A nanobody, the small single-domain type of antibody, is the starting binder here, and its target is a DUF2249 domain-containing protein from Dermatophilaceae. Both the structures and the outcomes described below come from a prediction model, and no experiment has checked them.

The target sequence is: MPELDARAIDPQIRQAAVFGVLIGLPPGNAATIVTDESPDLVLSLIGGQFAGQYAIEADRPADDEWRTTFTRLA

The starting nanobody is: QVQLQESGGGLVQAGGSLRLSCAASGRTSGITSMAWFRQTPGKEREFVAAILWSSDITLYADSVKGRLTISRGNAKNTVSLQMNVLKPDDTAVYYCAARVYEGRRYTDYWGQGTQVTVSS

The two are predicted to dock like this:
Amino acid sequence: MPELDARAIDPQIRQAAVFGVLIGLPPGNAATIVTDESPDLVLSLIGGQFAGQYAIEADRPADDEWRTTFTRLA
Amino acid sequence: QVQLQESGGGLVQAGGSLRLSCAASGRTSGITSMAWFRQTPGKEREFVAAILWSSDITLYADSVKGRLTISRGNAKNTVSLQMNVLKPDDTAVYYCAARVYEGRRYTDYWGQGTQVTVSS
């Protein structure tokens, strides 16, 4: 499963990198995005444009590590 | 698990104002954000505004920025959408949505919608 560690990406391009991964994801495939904060902001930013297109699960294995997996549905 | 009830819709002349309200009930402890969307017949549902529950960060669609304001309501688990300088293009059914994080999964819940009609 491909993984993007957004914590390692310059904040000025981070949102574009995350959106690029999600847009490029074929139906039935999944990707994991790693962030230092909860994914709530990212989810709100994509919600209107990508509503209903992904199943979204998230884990927080460490204080500065959120792992959010997007599975493209259709 | 979460029920949403919108109110405040109606008919208003262009340039006028309306205030929409949405109350969430049920298992609301996992709400991470609440949002407003709108839909006109024959078009896909369009994002309007959101507020993040833990940070109070607000987000707006470009088409409504400066005219519409999302805020928490006075009642628990309530959001409002203050709509000013309304245009005929704002005519739509307005839906409230709540995003819930529970059991490692994000789930969206939707209200039934409230009609806003802006006459020219």

Numbering runs sequentially along each chain. The nanobody sits with CDR2 and CDR3 doing most of the work. In CDR2, Leu52 and Leu59 rest on a helical patch of the target that includes Asp40, Leu41, Ser44 and Leu45. In CDR3, Arg99 hydrogen-bonds to the backbone of target Leu43, Tyr101 does the same to target Ala58, and Arg104 forms a salt bridge with target Asp59. Arg105 pairs with target Glu57. Tyr106 is the busiest residue, touching target Pro39, Leu43 and Ile56 and hydrogen-bonding to target Asp40. The backbones of Arg104 and Tyr106 also bond to the target strand, at Ala58 and Ile56. CDR1 adds Thr32, against target Asp40. This design is the first reference.

Versus the reference, the S33V + I57V + R99K + Y101R variant is probably a far weaker binder. The model finds no placement it trusts. Ser33 and Ile57 make only marginal contact beforehand, so the larger stakes lie in CDR3, where Arg99 and Tyr101 both hold the target backbone. Arg at 101 lacks the aromatic ring that lies against target Ala58 and Trp66, which may contribute, though the four changes cannot be separated. The reference stands.

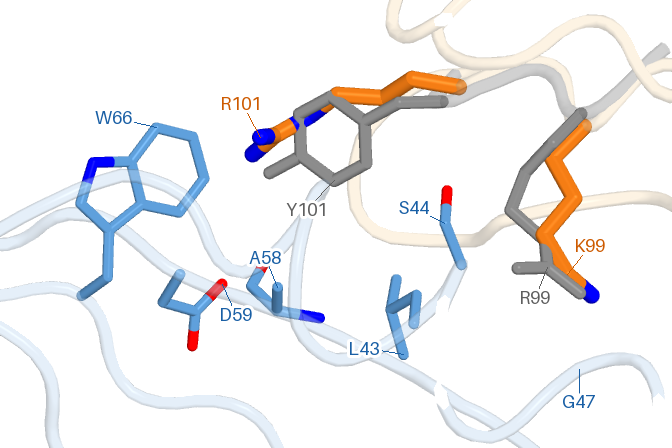
Close-up of R99K and Y101R, with the old side chains gray, the new ones orange and target residues including Leu43, Ala58 and Trp66 blue, the variant laid onto the earlier pose. These views use one predicted model apiece and draw its polar contacts as dashes; the text follows the consensus of the predictions, so the two can differ.

For the T32V + S55D + R99L + R105V variant, the interface with the target is predicted to bind better. Val32 still rests on target Asp40, and residue 55 has no steady contact before or after. Arg99 gives up its hydrogen bond, but Leu99 now lies against both target Asp40 and Leu43. Val105 swaps a salt bridge with target Glu57 for simple packing on it. Nearby, Ser33 picks up a hydrogen bond to target Ser44. A greasy side chain at 99 plausibly suits target Leu43, but no single change can claim the gain. All four carry forward into the new reference.

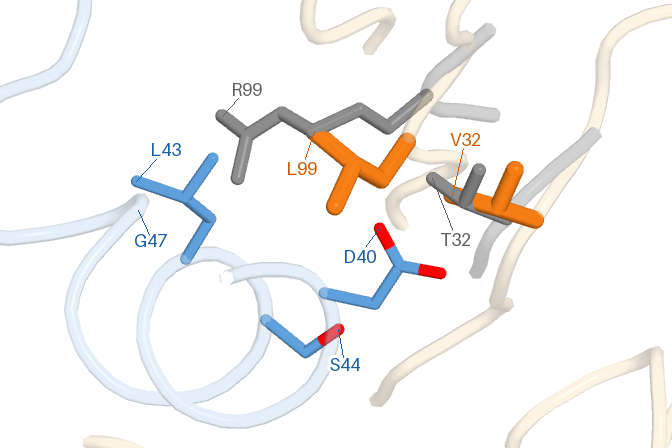
Close-up of T32V and R99L, with target residues Asp40, Leu43, Ser44 and Gly47.

My guess is that L99Y + Y101F + R104L + Y106D weakens binding severely. No reliable pose emerges. All four positions lie in CDR3 and all four touch the target in the reference. Leu104 has no charge with which to keep the salt bridge to target Asp59, and Asp106 replaces a large aromatic ring with a small acid close to target Asp40. Loss of matched charge and ring contact is a likely reason, shared among the changes. None is kept.

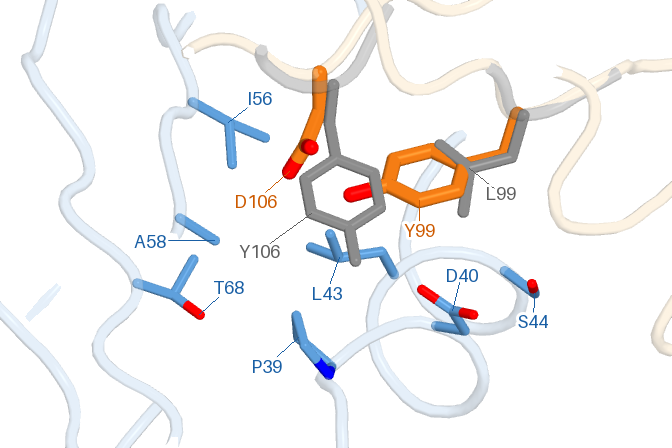
Close-up of L99Y and Y106D, with target residues including Asp40, Leu43 and Ile56, the variant laid onto the earlier pose.

Versus the reference, the D108T variant is probably a much weaker binder. This is a lone substitution near the end of CDR3, and the model again loses confidence in where the nanobody sits. Asp108 only grazes target Gly47 in the reference, so there is little direct contact to lose. The contacts do not explain so large a drop. Asp108 stays.

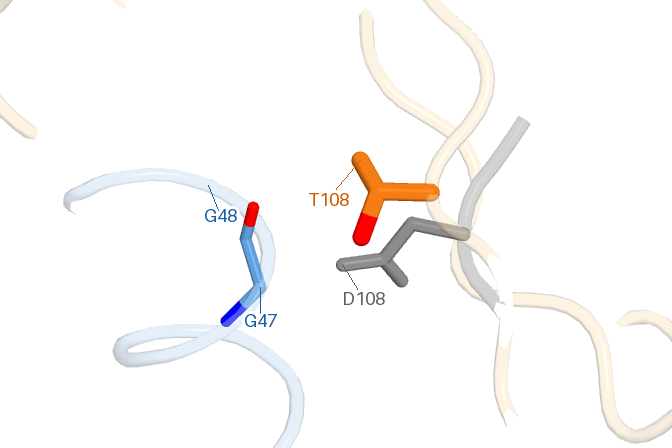
Close-up of D108T, with target residues Gly47 and Gly48.

For the L59V + L99N + Y101L + Y106L variant, the interface with the target is predicted to bind far worse, with no dependable pose. Leu59 and Leu99 sit against target leucines, while Tyr101 and Tyr106 combine ring contacts with hydrogen bonds. Leucine at 101 and 106 is still greasy but has no hydroxyl, so the side-chain hydrogen bonds to the Ala58 backbone and to target Asp40 cannot form. That probably matters, although Asn99 and Val59 may share the blame. The reference is unchanged.

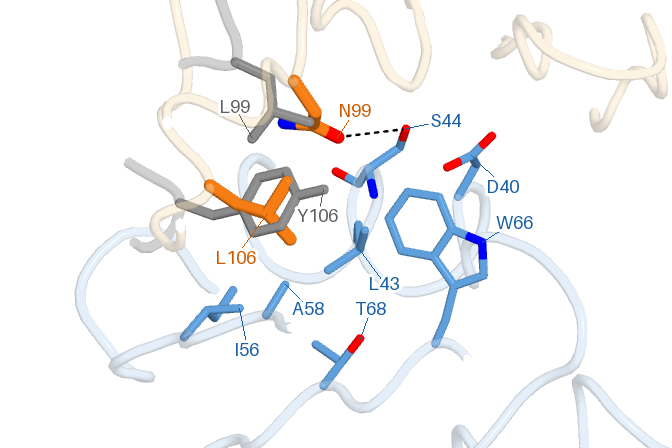
Close-up of L99N and Y106L, with target residues including Asp40, Leu43, Ile56 and Ala58.

My guess is that W53L + I57R + E102R strengthens binding. Positions 53 and 102 have no steady contact with the target on either side of the change. Position 57, in CDR2, does: Ile57 touches nothing consistently, whereas Arg57 forms a salt bridge with target Glu37. Opposite charges meeting there offer a reasonable explanation, but the other two substitutions arrive at the same time and could contribute. Tyr101 also regains contact with target Trp66. All three changes join the reference.

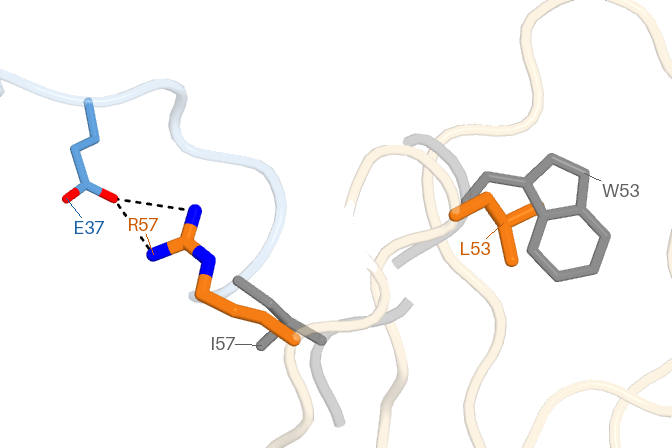
Close-up of W53L and I57R, with target residue Glu37.

Versus the reference, the S33L + L52I + L59R variant is probably a far weaker binder, and its pose is not trustworthy. Ser33 hydrogen-bonds to target Ser44, Leu52 lies on target Asp40 and Leu41, and Leu59 nestles against target Leu41 and Leu45. Arg59 would bring a charge to that greasy pair, a likely mismatch, and Leu33 cannot make a side-chain hydrogen bond. Which change does most harm is unresolved. All three are dropped.

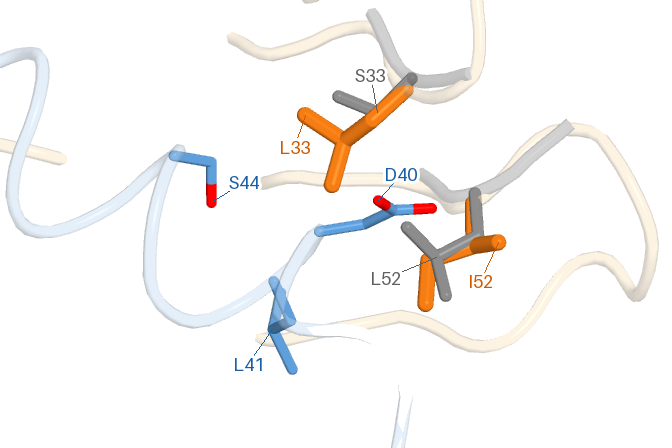
Close-up of S33L and L52I, with target residues Asp40, Leu41 and Ser44.

For the D108T variant, tested again but now alongside Leu53, Arg57 and Arg102, the interface with the target is predicted to bind better. The new Thr108 merely brushes target Gly47 and Gly48, much as Asp108 brushes Gly47 and Ala51. Some contacts even disappear: Tyr101 from target Trp66, Tyr106 from Pro39, and framework Trp110 from Gly47. The contacts therefore do not account for the gain. What the comparison does show is that the predicted effect of this substitution depends on the rest of the nanobody. Thr108 carries forward.

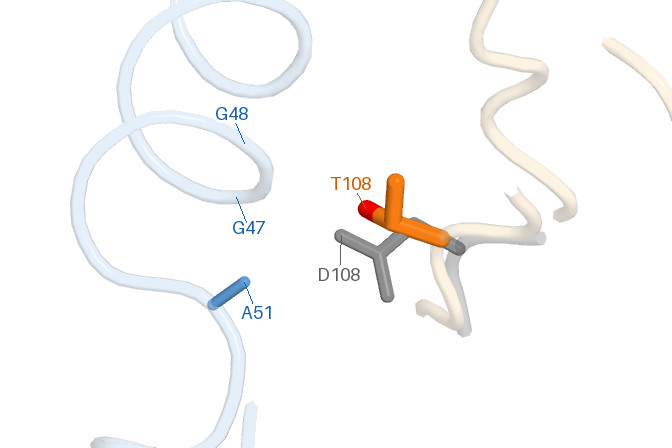
Close-up of D108T, with target residues Gly47, Gly48 and Ala51.

My guess is that S33K + L52Y + Y106P weakens binding drastically. The model cannot place the complex with confidence. Ser33 and Leu52 both serve the helical patch, and Tyr106 bridges target Asp40, Leu43, Ile56 and Ala58. Proline has neither an aromatic ring nor a hydroxyl, so it cannot stand in for what the Tyr106 side chain does. That is a plausible cause, but Lys33 and Tyr52 are not excluded. The reference holds.

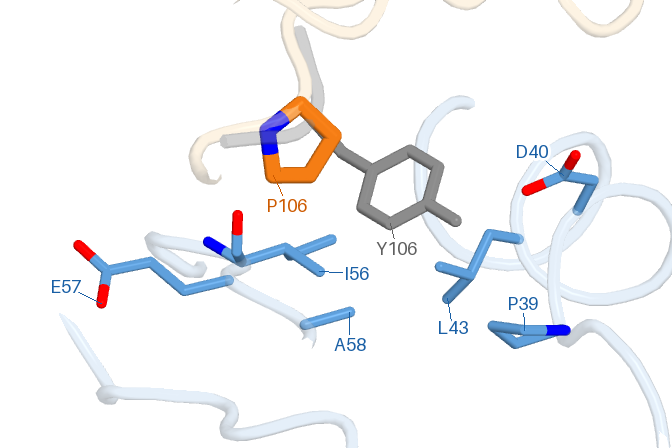
Close-up of Y106P, with target residues including Asp40, Leu43, Ile56 and Ala58, the variant laid onto the earlier pose.

Versus the reference, the L52Y + L99I + R104V variant is probably a far weaker binder, again without a convincing pose. Leu52 and Leu99 both rest on target Asp40, with Leu41 and Leu43 as their respective greasy partners. Arg104 pairs with target Asp59, and uncharged valine cannot replace that salt bridge. This may be the costliest loss, though Tyr52 and Ile99 are tested with it. Nothing is carried over.

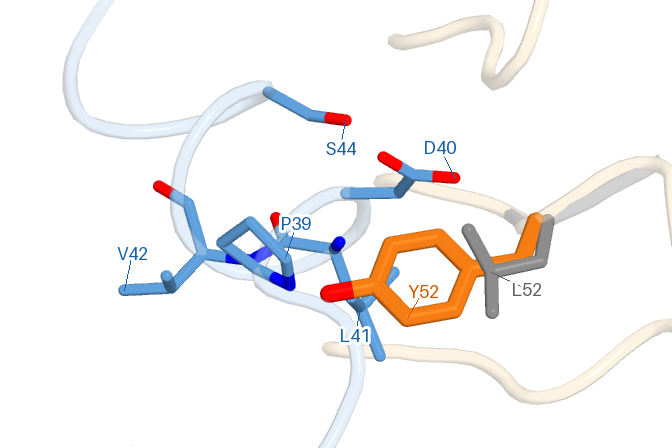
Close-up of L52Y, with target residues including Asp40, Leu41 and Ser44, the variant laid onto the earlier pose.

For the L99E variant, the interface with the target is predicted to bind worse. This time the nanobody still docks, so the contacts can be compared. Leu99 touches target Asp40 and Leu43; Glu99 keeps only Leu43. Ser33 gains a hydrogen bond to the backbone of target Asp40 and Tyr106 gains contact with Pro39, evidently without making up the difference. Repulsion between two acids, Glu99 and target Asp40, is a sensible inference. As a single change, it ties the predicted loss to position 99. Leu99 remains.

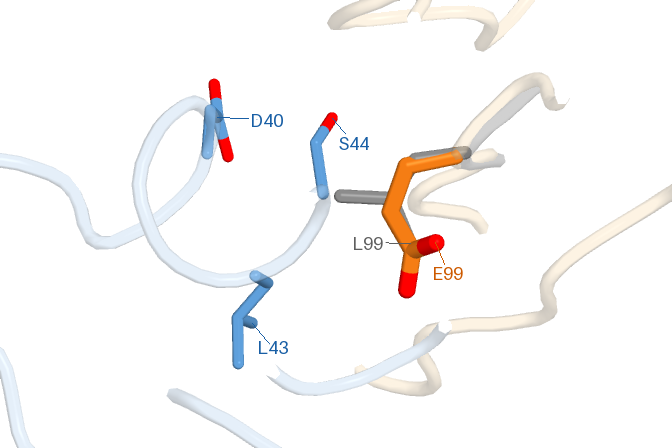
Close-up of L99E, with target residues Asp40, Leu43 and Ser44.

My guess is that S33G + I51M + R57E + Y106F weakens binding heavily, and no placement is reliable. Arg57 has its salt bridge with target Glu37, Ser33 its hydrogen bond to Ser44, and Tyr106 its mixed set of contacts; Ile51 barely meets Leu41. Glu57 would face target Glu37 with the same charge, which probably hurts. Gly33 and Phe106 also give up hydrogen-bonding side chains, so the blame is shared. The reference stays put.

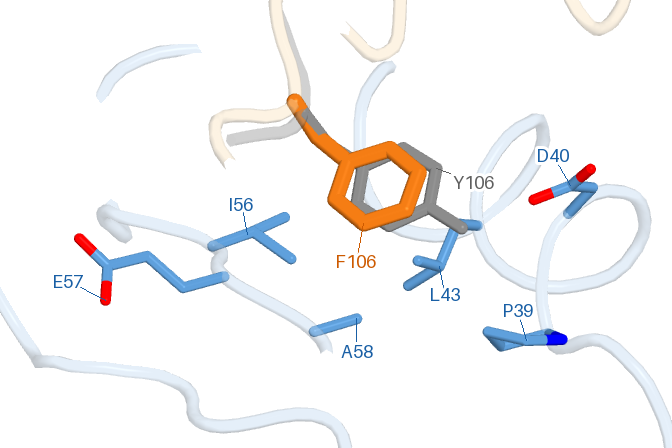
Close-up of Y106F, with target residues including Asp40, Leu43 and Ile56, the variant laid onto the earlier pose.

Versus the reference, the A50M variant is probably the weaker binder. Ala50, at the start of CDR2, hardly meets target Leu41 and Ser44. Met50 settles firmly on Ser44, and Phe37, Tyr101 and Tyr106 each gain a contact. Yet Arg57 loses its salt bridge with target Glu37 and Leu59 comes away from Leu41. The bulkier side chain likely disturbs its CDR2 neighbors, costing more than it adds. Ala50 is retained.

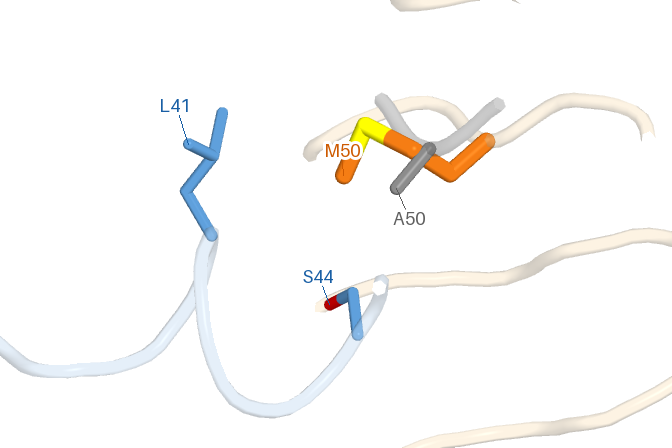
Close-up of A50M, with target residues Leu41 and Ser44.

For the D55S + R57S + L99E + T108D variant, the interface with the target is predicted to bind far worse, with no pose to rely on. Residue 55 has no steady contact, and Thr108 only skims target Gly47 and Gly48. Ser57 has no charge to offer target Glu37, while Glu99 again brings an acid toward Asp40. Those two charge changes are the likelier culprits, and L99E alone is already predicted to be harmful. The others remain untested separately. All four are set aside.

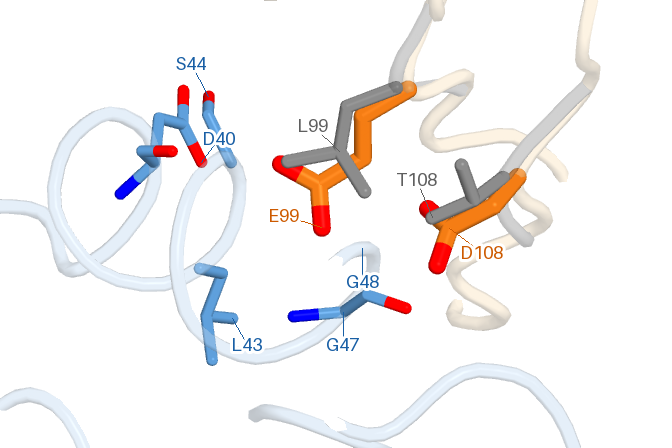
Close-up of L99E and T108D, with target residues Asp40, Leu43, Ser44, Gly47 and Gly48, the variant laid onto the earlier pose.

My guess is that I51P + T58V + L59D + Y106F weakens binding greatly; the model has no firm pose. Ile51 and Thr58 lie at the margin of target Leu41, but Leu59 is well seated on Leu41 and Leu45. Asp59 would set a charged group against those leucines, a probable mismatch. Phe106 keeps the ring but lacks the hydroxyl needed to bond to target Asp40. The separate costs are unknown, and the reference does not change.

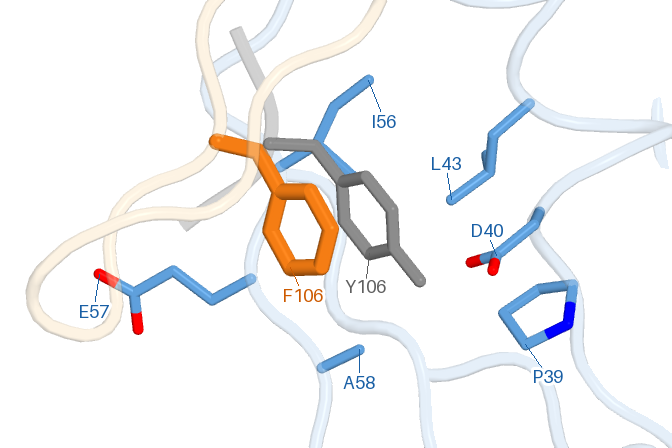
Close-up of Y106F, with target residues including Asp40, Leu43 and Ile56, the variant laid onto the earlier pose.

Versus the reference, the L52F + R104K + V105R variant is probably a far weaker binder. The nanobody moves to a different pose, and none of the three new side chains keeps steady contact with the target. Gone are the Leu52 contacts with target Asp40 and Leu41, the Arg104 links to Ala58 and Asp59, and Val105 on Glu57. Lys104 retains a positive charge, and Arg105 pairs with Glu57 in the starting design, so charge alone does not explain the shift. The substitutions are rejected.

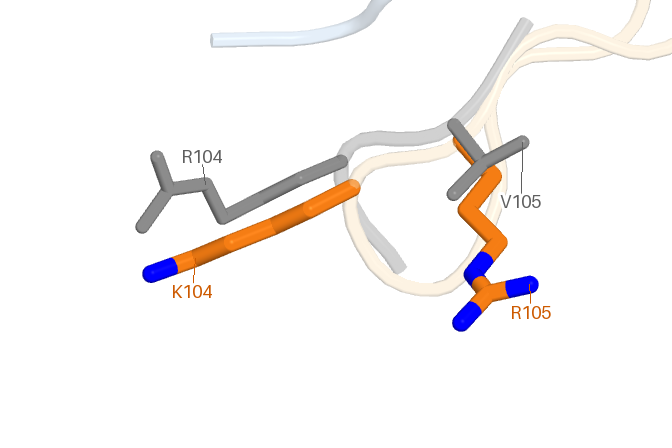
Close-up of R104K and V105R, with the old binder laid onto the new pose and no target residue close enough to be drawn.

The best design overall is therefore the reference set by D108T on its second appearance. It differs from the start by T32V, W53L, S55D, I57R, R99L, E102R, R105V and D108T, and it is predicted to bind far better than the start: QVQLQESGGGLVQAGGSLRLSCAASGRTSGIVSMAWFRQTPGKEREFVAAILLSDDRTLYADSVKGRLTISRGNAKNTVSLQMNVLKPDDTAVYYCAALVYRGRVYTTYWGQGTQVTVSS

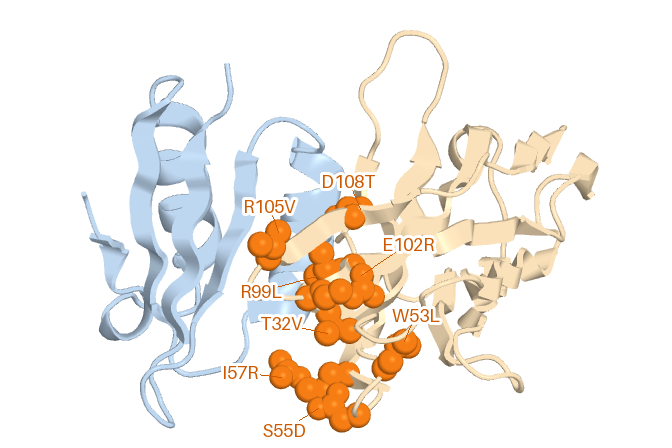
The whole final complex, with the target pale blue, the nanobody pale orange and the side chains that differ from the start shown as orange spheres.

What this target wants, as far as the predictions go, is a greasy CDR2 and a CDR3 that combines rings, hydrogen bonds and well-placed charge. Leu52 and Leu59 cover target Leu41, with Leu59 reaching Leu45 as well. Every replacement tried at either position fares far worse, always in company, so keeping both leucines is the cautious choice. A small residue is favored at 50, where methionine alone is predicted to hurt. Ser33 is best left as it is, again on evidence from combinations only.

At 57, a positive side chain suits target Glu37; serine and glutamate appear only in failing groups. At 99, the predictions favor leucine against target Asp40 and Leu43. Glutamate is the clearest thing to avoid there, since it is predicted to weaken binding even by itself.

Tyr101, Arg104 and Tyr106 anchor CDR3 to the target strand, and Tyr106 also reaches back to Asp40. No replacement tried at these positions survives, though none is tested alone. The safest reading is to preserve both tyrosines, hydroxyls included, and the arginine facing target Asp59. Val105 belongs to the best design, but its own contribution is not isolated.

Position 108 carries the broadest lesson. The same threonine is predicted to harm one background and help another, with little contact to explain either result. A substitution that fails early may deserve another try once its surroundings have changed.